# Fitting two helices to a bacterial acyl-CoA thioester hydrolase

A binder for this site on a bacterial acyl-CoA thioester hydrolase faced a mixed chemical problem. Greasy side chains on the target's strands lay among charges, hydroxyls and backbone groups. Covering the greasy parts can pay, but a polar group stripped of water generally needs a new partner. All the structures and binding outcomes here were computer predictions, and none was measured.

The target sequence: MSIKLNKDEYKIFYPMQTRWADNDIYGHVNNVQYYAYFDSAVNRYLIEKGGLNIHDDGIVGFVVESKCQYFSPIAYPQTIHIGLRVLRLGNSSVTYEIGIFVEGETLPSAQGHFVHVFVDKQTNKSTAIPKNIHTALNMIQID

The starting binder, an 89-residue miniprotein: DKEIKSAIKEIKFMQKRIEKFREVNEKIVRPFIERIDNRDDDDDDDDDDDDADEENQKTLMLLVQMHKILIAMENYLQQLKQYLQYLLQ

Backbone model:
């Protein structure tokens, strides 16, 4: 049994409009789609605050561990807010914690985590997190 | 009915399989993360670290594949749940 993290526990939020295509035939966002929401929020942070250039041959984050817990359904046309924080930051890896909140709610509809290992695309070897990305990740790390 | 009971059993079985798969994944991830995060990025050492790099690449590829498998298992579980809803309407 997992404890739901309140909206106050997260360091940054990204609003996202659910899409009709996200719904399954029973009128709720498909559970697999939640991992795409996590992925979008994490990569948005890396790009906007960390300076990740997705058009360069360089260093990328690979997901090596993930989990999502589903507490209540969400559905189009709801707007969600995706909360993000960093639980642990290492030389080559980072653990993100993510919460998905329907607009106006303080308890999550889903929460989970991602573990990224940063990898040199040319060699496929793990590598140190680039300095500006590391700085950005540190800014949203829990105390 | 018997189809409903079978679907419920399959869902519970898959939930337990996913949980066990995550436990195995965590046991591999934890020492791997510790190893790569404590590795000195100073590469002026000799090239006697080739075996460690090869094992790290193998472990990384395994973990990436485990993530893909987990997503596929979650998708299958969702399909089972949708099927159960169909049977119950």
């Amino acid at each position: 049994m997992s404890i739901k993290l309140n909206k106050d526990e997260y360091k940054i939020f990204y609003p996202m409009q659910t899409r009709w295509a996200d719904n399954d035939i029973y009128g709720h966002v498909n559970n697999v789609q939640y991992y795409a929401y996590f992925d979008s929020a994490v990569n948005r942070y890396l790009i906007e605050k960390g300076g990740l250039n997705i058009h360069d041959d360089g260093i990328v984050g690979f997901v090596v561990e993930s989990k999502c817990q589903y507490f209540s359904p969400i559905a189009y046309p709801q707007t969600i807010h995706i909360g993000l924080r960093v639980l642990r930051l290492g030389n080559s890896s980072v653990t993100y914690e993510i919460g998905i909140f329907v607009e106006g709610e303080t308890l999550p509809s889903a929460q989970g985590h991602f573990v990224h290992v940063f990898v040199d695309k040319q060699t496929n070897k793990s590598t140190a997190i680039p300095k500006n990305i590391h700085t950005a990740l540190n800014m949203i790390q829990i105390d | 009915d018997k189809e409903i009971k079978s679907a419920i059993k399959e869902i519970k079985f898959m939930q337990k399989r996913i949980e066990k798969f995550r436990e195995v994944n965590e046991k591999i991830v934890r020492p791997f993360i510790e190893r790569i995060d404590n590795r000195d990025d100073d590469d002026d050492d000799d090239d006697d670290d080739d075996d460690a790099d090869e094992e790290n690449q193998k472990t990384l590829m395994l973990l990436v594949q485990m993530h893909k498998i987990l997503i596929a298992m979650e998708n299958y579980l969702q399909q089972l749940k949708q099927y159960l809803q169909y049977l119950l309407q």

The binder met the target with two helices, joined by an aspartate-rich loop. Each candidate was made from the best design so far, the parent, and replaced it only if predicted to do better.

## Phe32His

With Phe32His, predicted engagement of the target persisted essentially unchanged. The binder's Phe32, on the first helix, had only grazed target Val117, and the more polar histidine found no lasting partner. There was apparently little to lose here, and the starting design remained the parent.

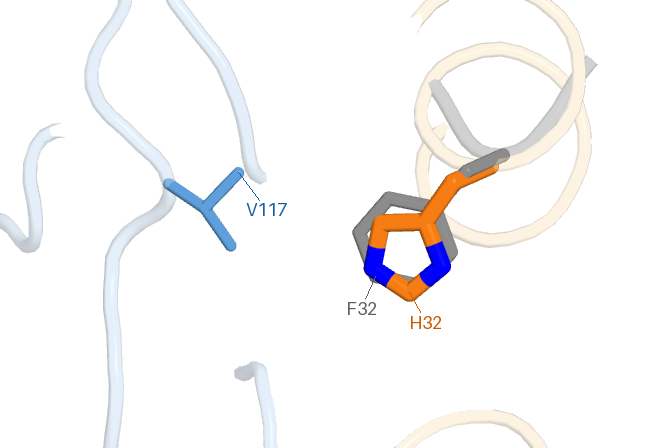
Phe32His near target Val117, with the old side chain gray, the new one orange and target residues blue. The close-ups each come from a single predicted structure, whose polar contacts are dashed; the text counts only contacts that most of the models share.

## Arg22Tyr

Relative to the parent, Arg22Tyr did not appreciably alter the modelled association. On the first helix, arginine had hydrogen-bonded to target Tyr35 and the backbone of Ser66, and lain against Lys67. Tyrosine kept the Tyr35 and Lys67 contacts but gave up the backbone bond, suggesting that neither this bond nor the positive charge was essential.

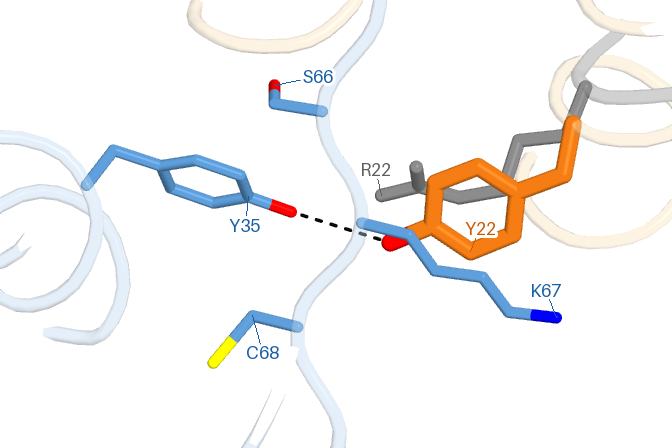
Arg22Tyr beside target Tyr35, Ser66 and Lys67.

## Ile33Met and Leu70Tyr

The predicted interface for Ile33Met with Leu70Tyr was likely as good as the parent's. On the first helix, methionine kept isoleucine's contacts with target Ser93 and Val115 and also reached Arg88. On the second, leucine had scarcely met target Ser66, whereas tyrosine packed against and hydrogen-bonded to target Tyr35.

Meanwhile, binder Arg22 lost its own bond to Tyr35, and binder Asn25 lost its bond to the backbone of target Val64. The gains and losses may have cancelled.

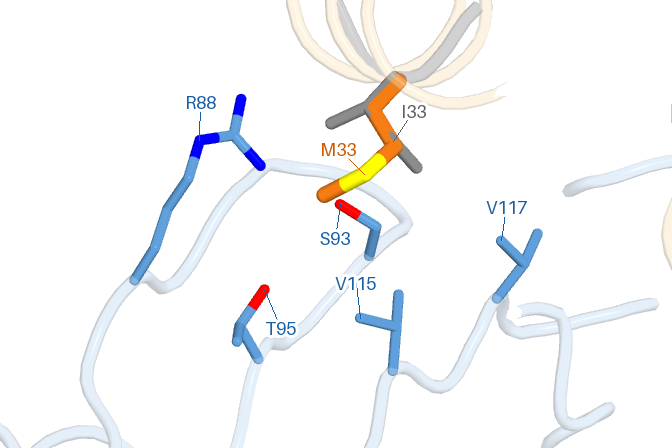
Ile33Met among target Arg88, Ser93 and Val115.

## Gln82Lys

Computed engagement held about steady with Gln82Lys. Late in the second helix, glutamine had rested on target Tyr26, with a backbone hydrogen bond to it. Lysine kept the packing, lost that bond and formed a salt bridge with target Asp24. Binder Arg22 and Asn25 again each lost a hydrogen bond. An attractive charge pair, then, did not guarantee a net gain.

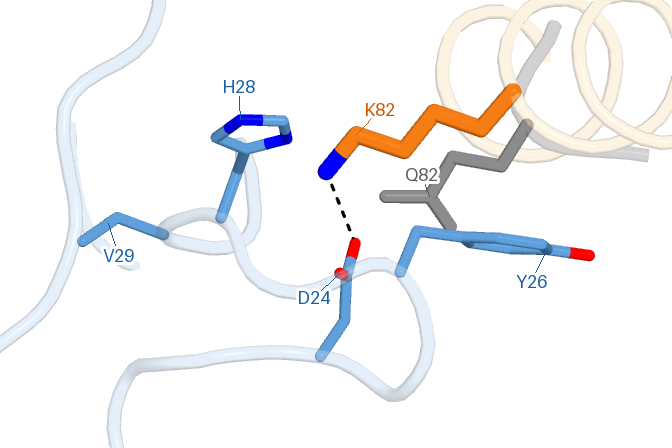
Gln82Lys near target Asp24 and Tyr26, with the old binder laid onto the new pose.

## Asp37Lys

Asp37Lys greatly weakened the predicted association and was discarded. At the end of the first helix, aspartate had formed a salt bridge with target Arg88 and nestled against Gly90. It had also hydrogen-bonded to the backbones of target Asn91, Ser92 and Ser93, and to the Ser93 side chain. Lysine held none of these contacts.

A carboxylate can accept hydrogen bonds from several backbone NH groups at once. Lysine is longer, donates instead of accepting, and carries the same charge as Arg88. That mismatch probably removed an anchor.

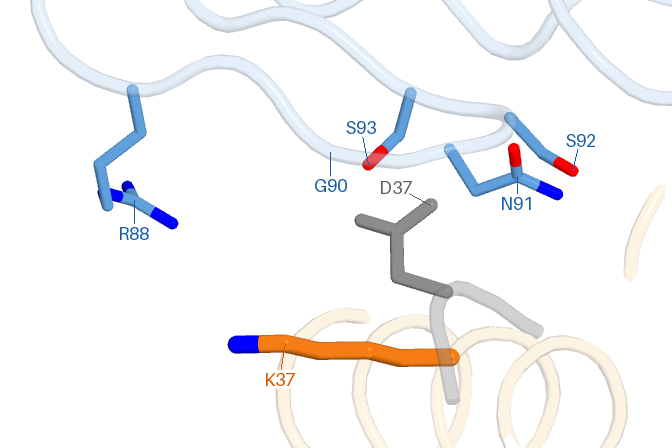
Asp37Lys by target Arg88, Gly90, Asn91, Ser92 and Ser93.

## Glu26Trp and Glu74Ile

The modelled interface for Glu26Trp with Glu74Ile was likely poorer than the parent's, so the pair was dropped. On the first helix, tryptophan replaced an acid close to target Glu65 and packed against Glu65 and Val115. On the second, isoleucine lost the hydrogen bond and packing that Glu74 had made with target Tyr35.

Binder Asn25, Val29 and Ile36 also lost contacts. The bulky ring may have disturbed its helix, or Tyr35 may have missed its polar partner; the two changes could not be judged separately.

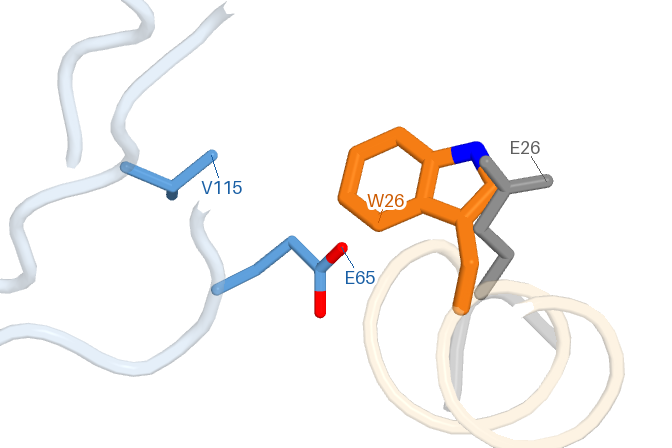
Glu26Trp against target Glu65 and Val115.

## Arg22Tyr and Gln82Leu

Combining Arg22Tyr with Gln82Leu left predicted engagement much as it was. Binder Tyr22 again kept the contacts with target Tyr35 and Lys67 without the Ser66 backbone bond. Leu82 lay against target Asp24 and Tyr26, losing glutamine's backbone bond to the latter. Position 82 seemed not to require a polar side chain.

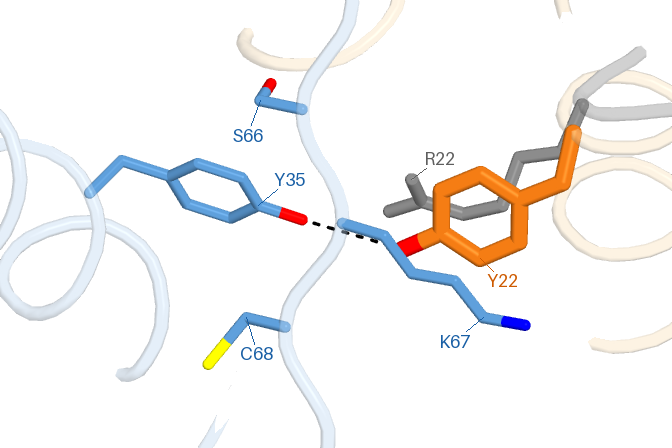
Arg22Tyr near target Tyr35, Ser66 and Lys67, in the candidate that also carried Gln82Leu.

## Val29Ile

Val29Ile made no clear difference to the computed association. Both side chains, midway along the first helix, leaned on target Glu65, so the extra carbon found no new partner. Binder Asn25 lost its bond to the target backbone, while binder His67 gained contacts with target Val64 and Glu65.

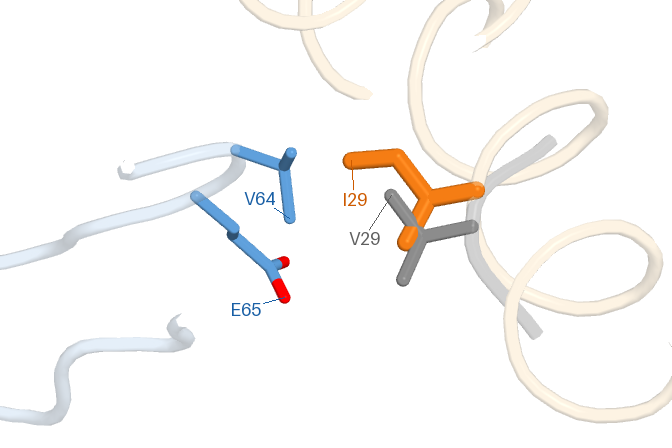
Val29Ile beside target Val64 and Glu65.

## Ile33Val and Gln82Glu

For Ile33Val with Gln82Glu, the predicted interface was likely on a par with the parent's. The shorter valine kept target Ser93 but no longer reached Val115. Binder Glu82 preserved glutamine's contacts with target Tyr26 and brought a negative charge close to Asp24. Candidates with either charge at position 82 had now fared alike, perhaps because water screened this spot.

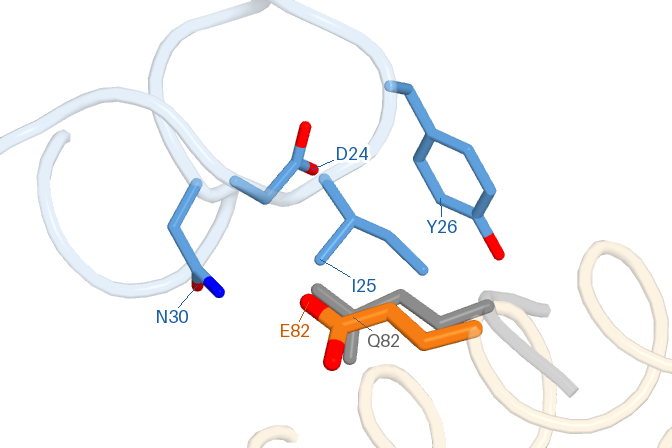
Gln82Glu near target Asp24 and Tyr26.

## Tyr86Phe

Modelled engagement was essentially unaffected by Tyr86Phe. Near the end of the second helix, both residues made a backbone hydrogen bond with target Tyr26. That bond did not need the hydroxyl of binder Tyr86, which plausibly explained the tolerance.

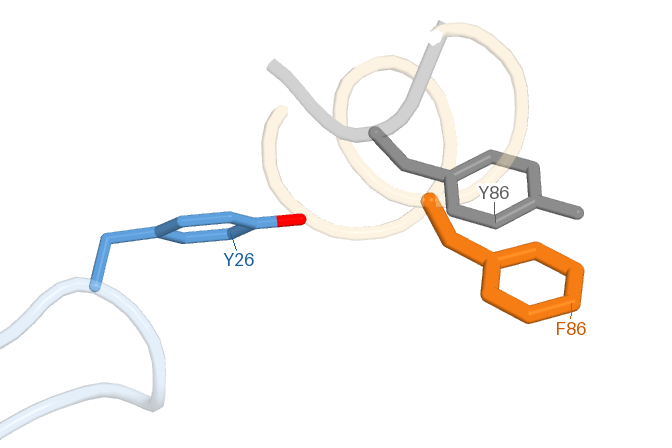
Tyr86Phe next to target Tyr26.

## Asn75Phe and Gln85Lys

Together, Asn75Phe and Gln85Lys left the predicted association at about the parent's level. Both lay on the second helix. Phenylalanine packed against target Val32 as asparagine had, while lysine lost glutamine's contact with target Tyr26. A greasier partner for valine looked reasonable, but any benefit was either negligible or offset.

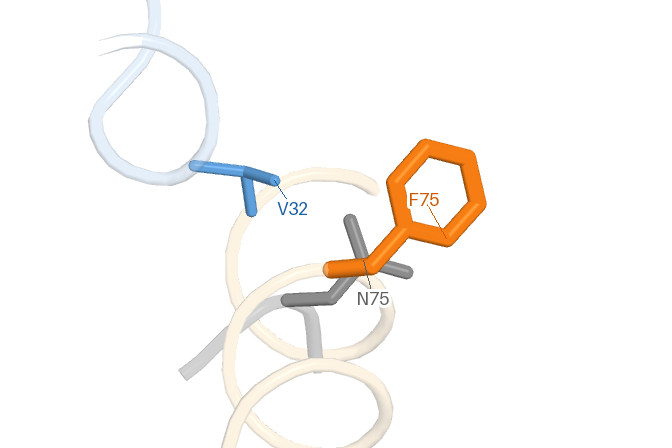
Asn75Phe against target Val32.

## Leu60Phe

The computed interface for Leu60Phe was likely comparable to the parent's. Early in the second helix, leucine had covered target Val117 and Val119. The ring left Val117, kept Val119 and reached target Phe62, Val64 and Asn124. This largely hydrophobic patch seemed to accept either shape, and the starting design was still the parent.

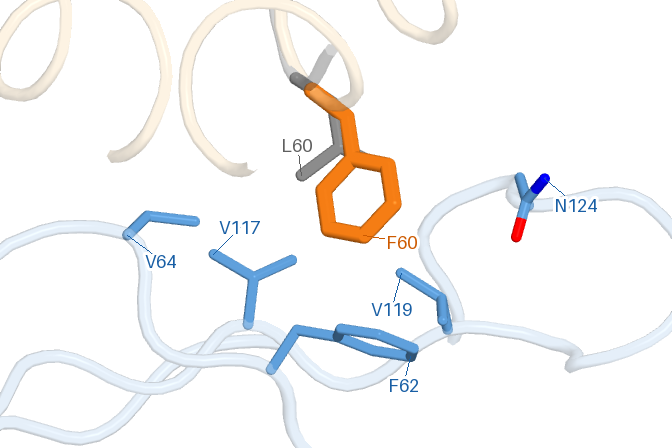
Leu60Phe among target Phe62, Val64, Val117, Val119 and Asn124.

## Glu26His

With Glu26His, predicted engagement of the target intensified, and this candidate became the parent. The binder's glutamate had placed one negative charge near another, target Glu65. Histidine instead hydrogen-bonded to Glu65 and packed against it. Binder Val29 also gained a contact with target Val64, and binder Met61 with target Phe62.

The likely benefit was that a repulsion became a hydrogen bond. Tryptophan had removed the charge too, but it was bulkier, made no such bond and came with a second change.

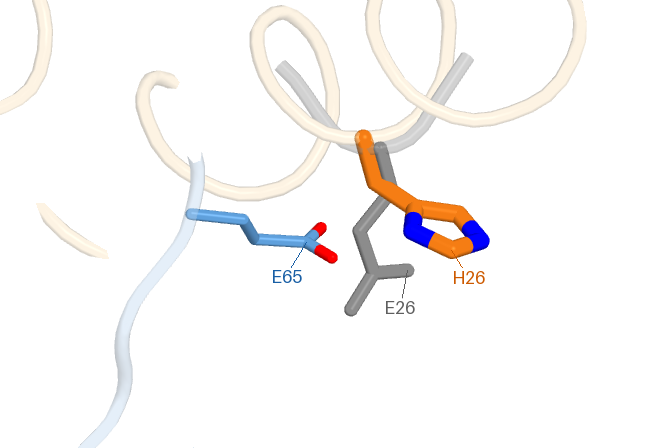
Glu26His beside target Glu65.

## Arg22Glu and Glu74Arg

Relative to the new parent, Arg22Glu with Glu74Arg strengthened the modelled association, and both changes were carried forward. Binder Glu22 gave up arginine's hydrogen bonds and merely brushed target Tyr35, Ser66 and Lys67. Binder Arg74 kept glutamate's packing and hydrogen bond with Tyr35, and added bonds to both the side chain and backbone of Ser66.

In effect, the arginine serving this patch had moved from the first helix to the second, where its long, hydrogen-bond-donating side chain may have been better placed. Taking positive charge away from target Lys67 could also have helped. Neither change was tested alone, so the credit belonged to the pair.

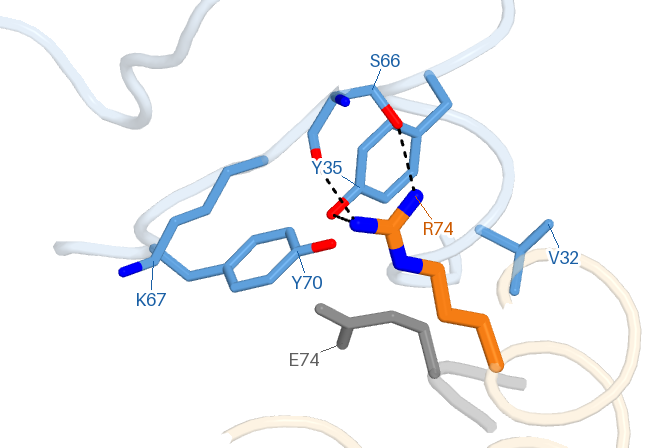
Glu74Arg near target Tyr35, Ser66 and Lys67.

## Ile33Val

The predicted interface for Ile33Val on its own was likely equal to the parent's. In this background, isoleucine touched target Arg88 and Ser93, and valine retained only Ser93. As before, the extra reach seemed to matter little, and the parent kept its isoleucine.

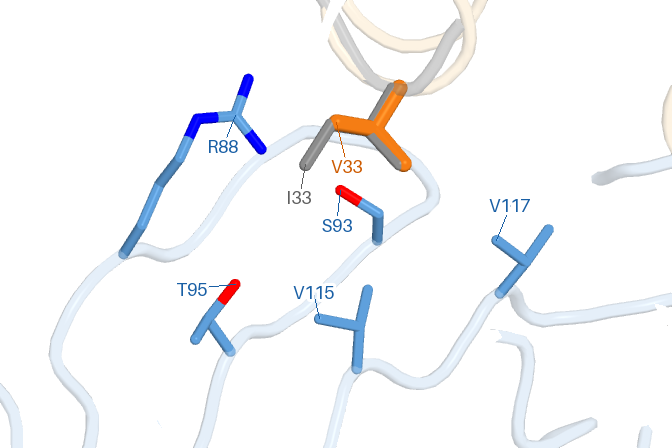
Ile33Val near target Arg88 and Ser93.

## Asn25Arg

Computed engagement waned sharply with Asn25Arg, which was rejected. On the first helix, the short asparagine had hydrogen-bonded to the backbone of target Val64. Arginine lost that bond and lay against target Glu65 without forming a salt bridge. Binder His67 also lost its bond to target Ser66.

The Asn25 bond had vanished in earlier candidates at no evident cost, so its loss alone hardly explained the drop. Arginine may have been too large this close to the strand, although the contacts did not establish that.

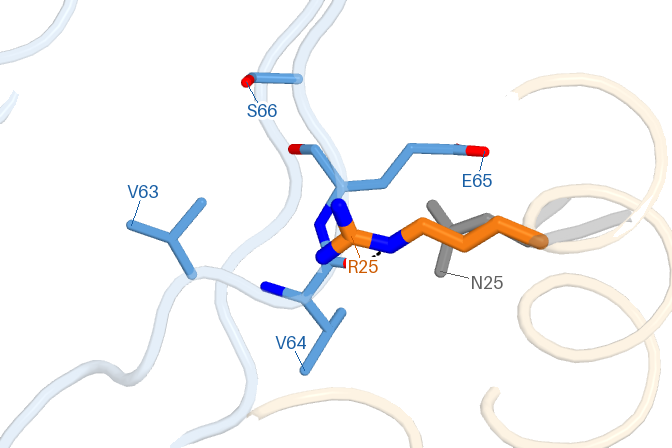
Asn25Arg along target Val63, Val64, Glu65 and Ser66.

## Gln57Met

Gln57Met did not noticeably alter the predicted association, and the parent was kept. Near the start of the second helix, glutamine had hydrogen-bonded to the backbone of target Thr123. Methionine could not replace that bond but rested on target Asn124 and Lys125, apparently an even trade.

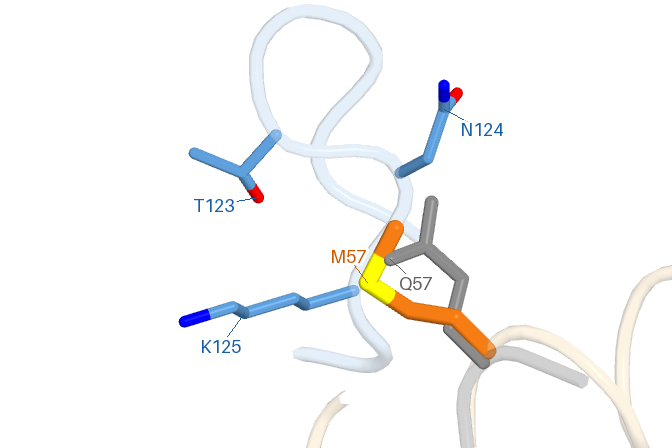
Gln57Met by target Thr123, Asn124 and Lys125.

## The resulting design

The best design carried Arg22Glu, Glu26His and Glu74Arg. It was predicted to bind better than the start, with a confidently modelled interface.

Its sequence: DKEIKSAIKEIKFMQKRIEKFEEVNHKIVRPFIERIDNRDDDDDDDDDDDDADEENQKTLMLLVQMHKILIAMRNYLQQLKQYLQYLLQ

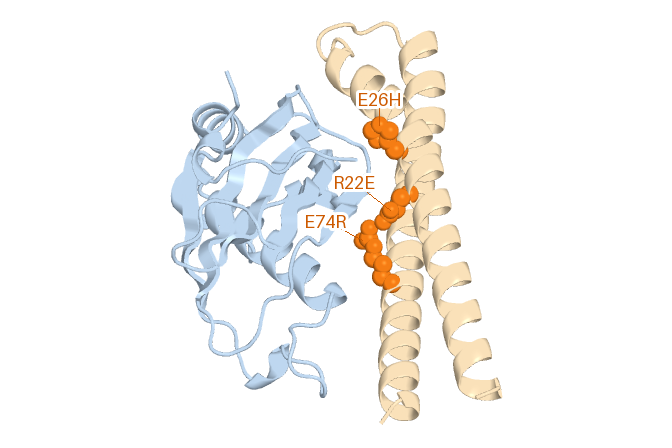
The final complex, with the target pale blue, the binder pale orange and the side chains that differ from the start as orange spheres.

## What this target wanted from a binder

The predictions favored well-matched polar groups. On the first helix, that meant a short acid at position 37 for target Arg88 and the Asn91 to Ser93 backbone, a compact asparagine at 25 beside the target's Val64 backbone, and histidine at 26 to hydrogen-bond with target Glu65. On the second, it meant arginine at 74 for target Tyr35 and Ser66, accompanied by glutamate at 22.

Between these points, binder Ile36, Leu60, Leu63 and Val64 covered the target's hydrophobic strand residues, although only Leu60 was varied. Binder positions 29, 32, 33, 57, 60, 75, 82, 85 and 86 tolerated the substitutions tried, with no predicted reward simply for touching more of the target.

The predictions argued most strongly against lysine at binder position 37 and arginine at 25. They also disfavored combining tryptophan at 26 with isoleucine at 74, and leaving an acid at 26 facing the target's Glu65.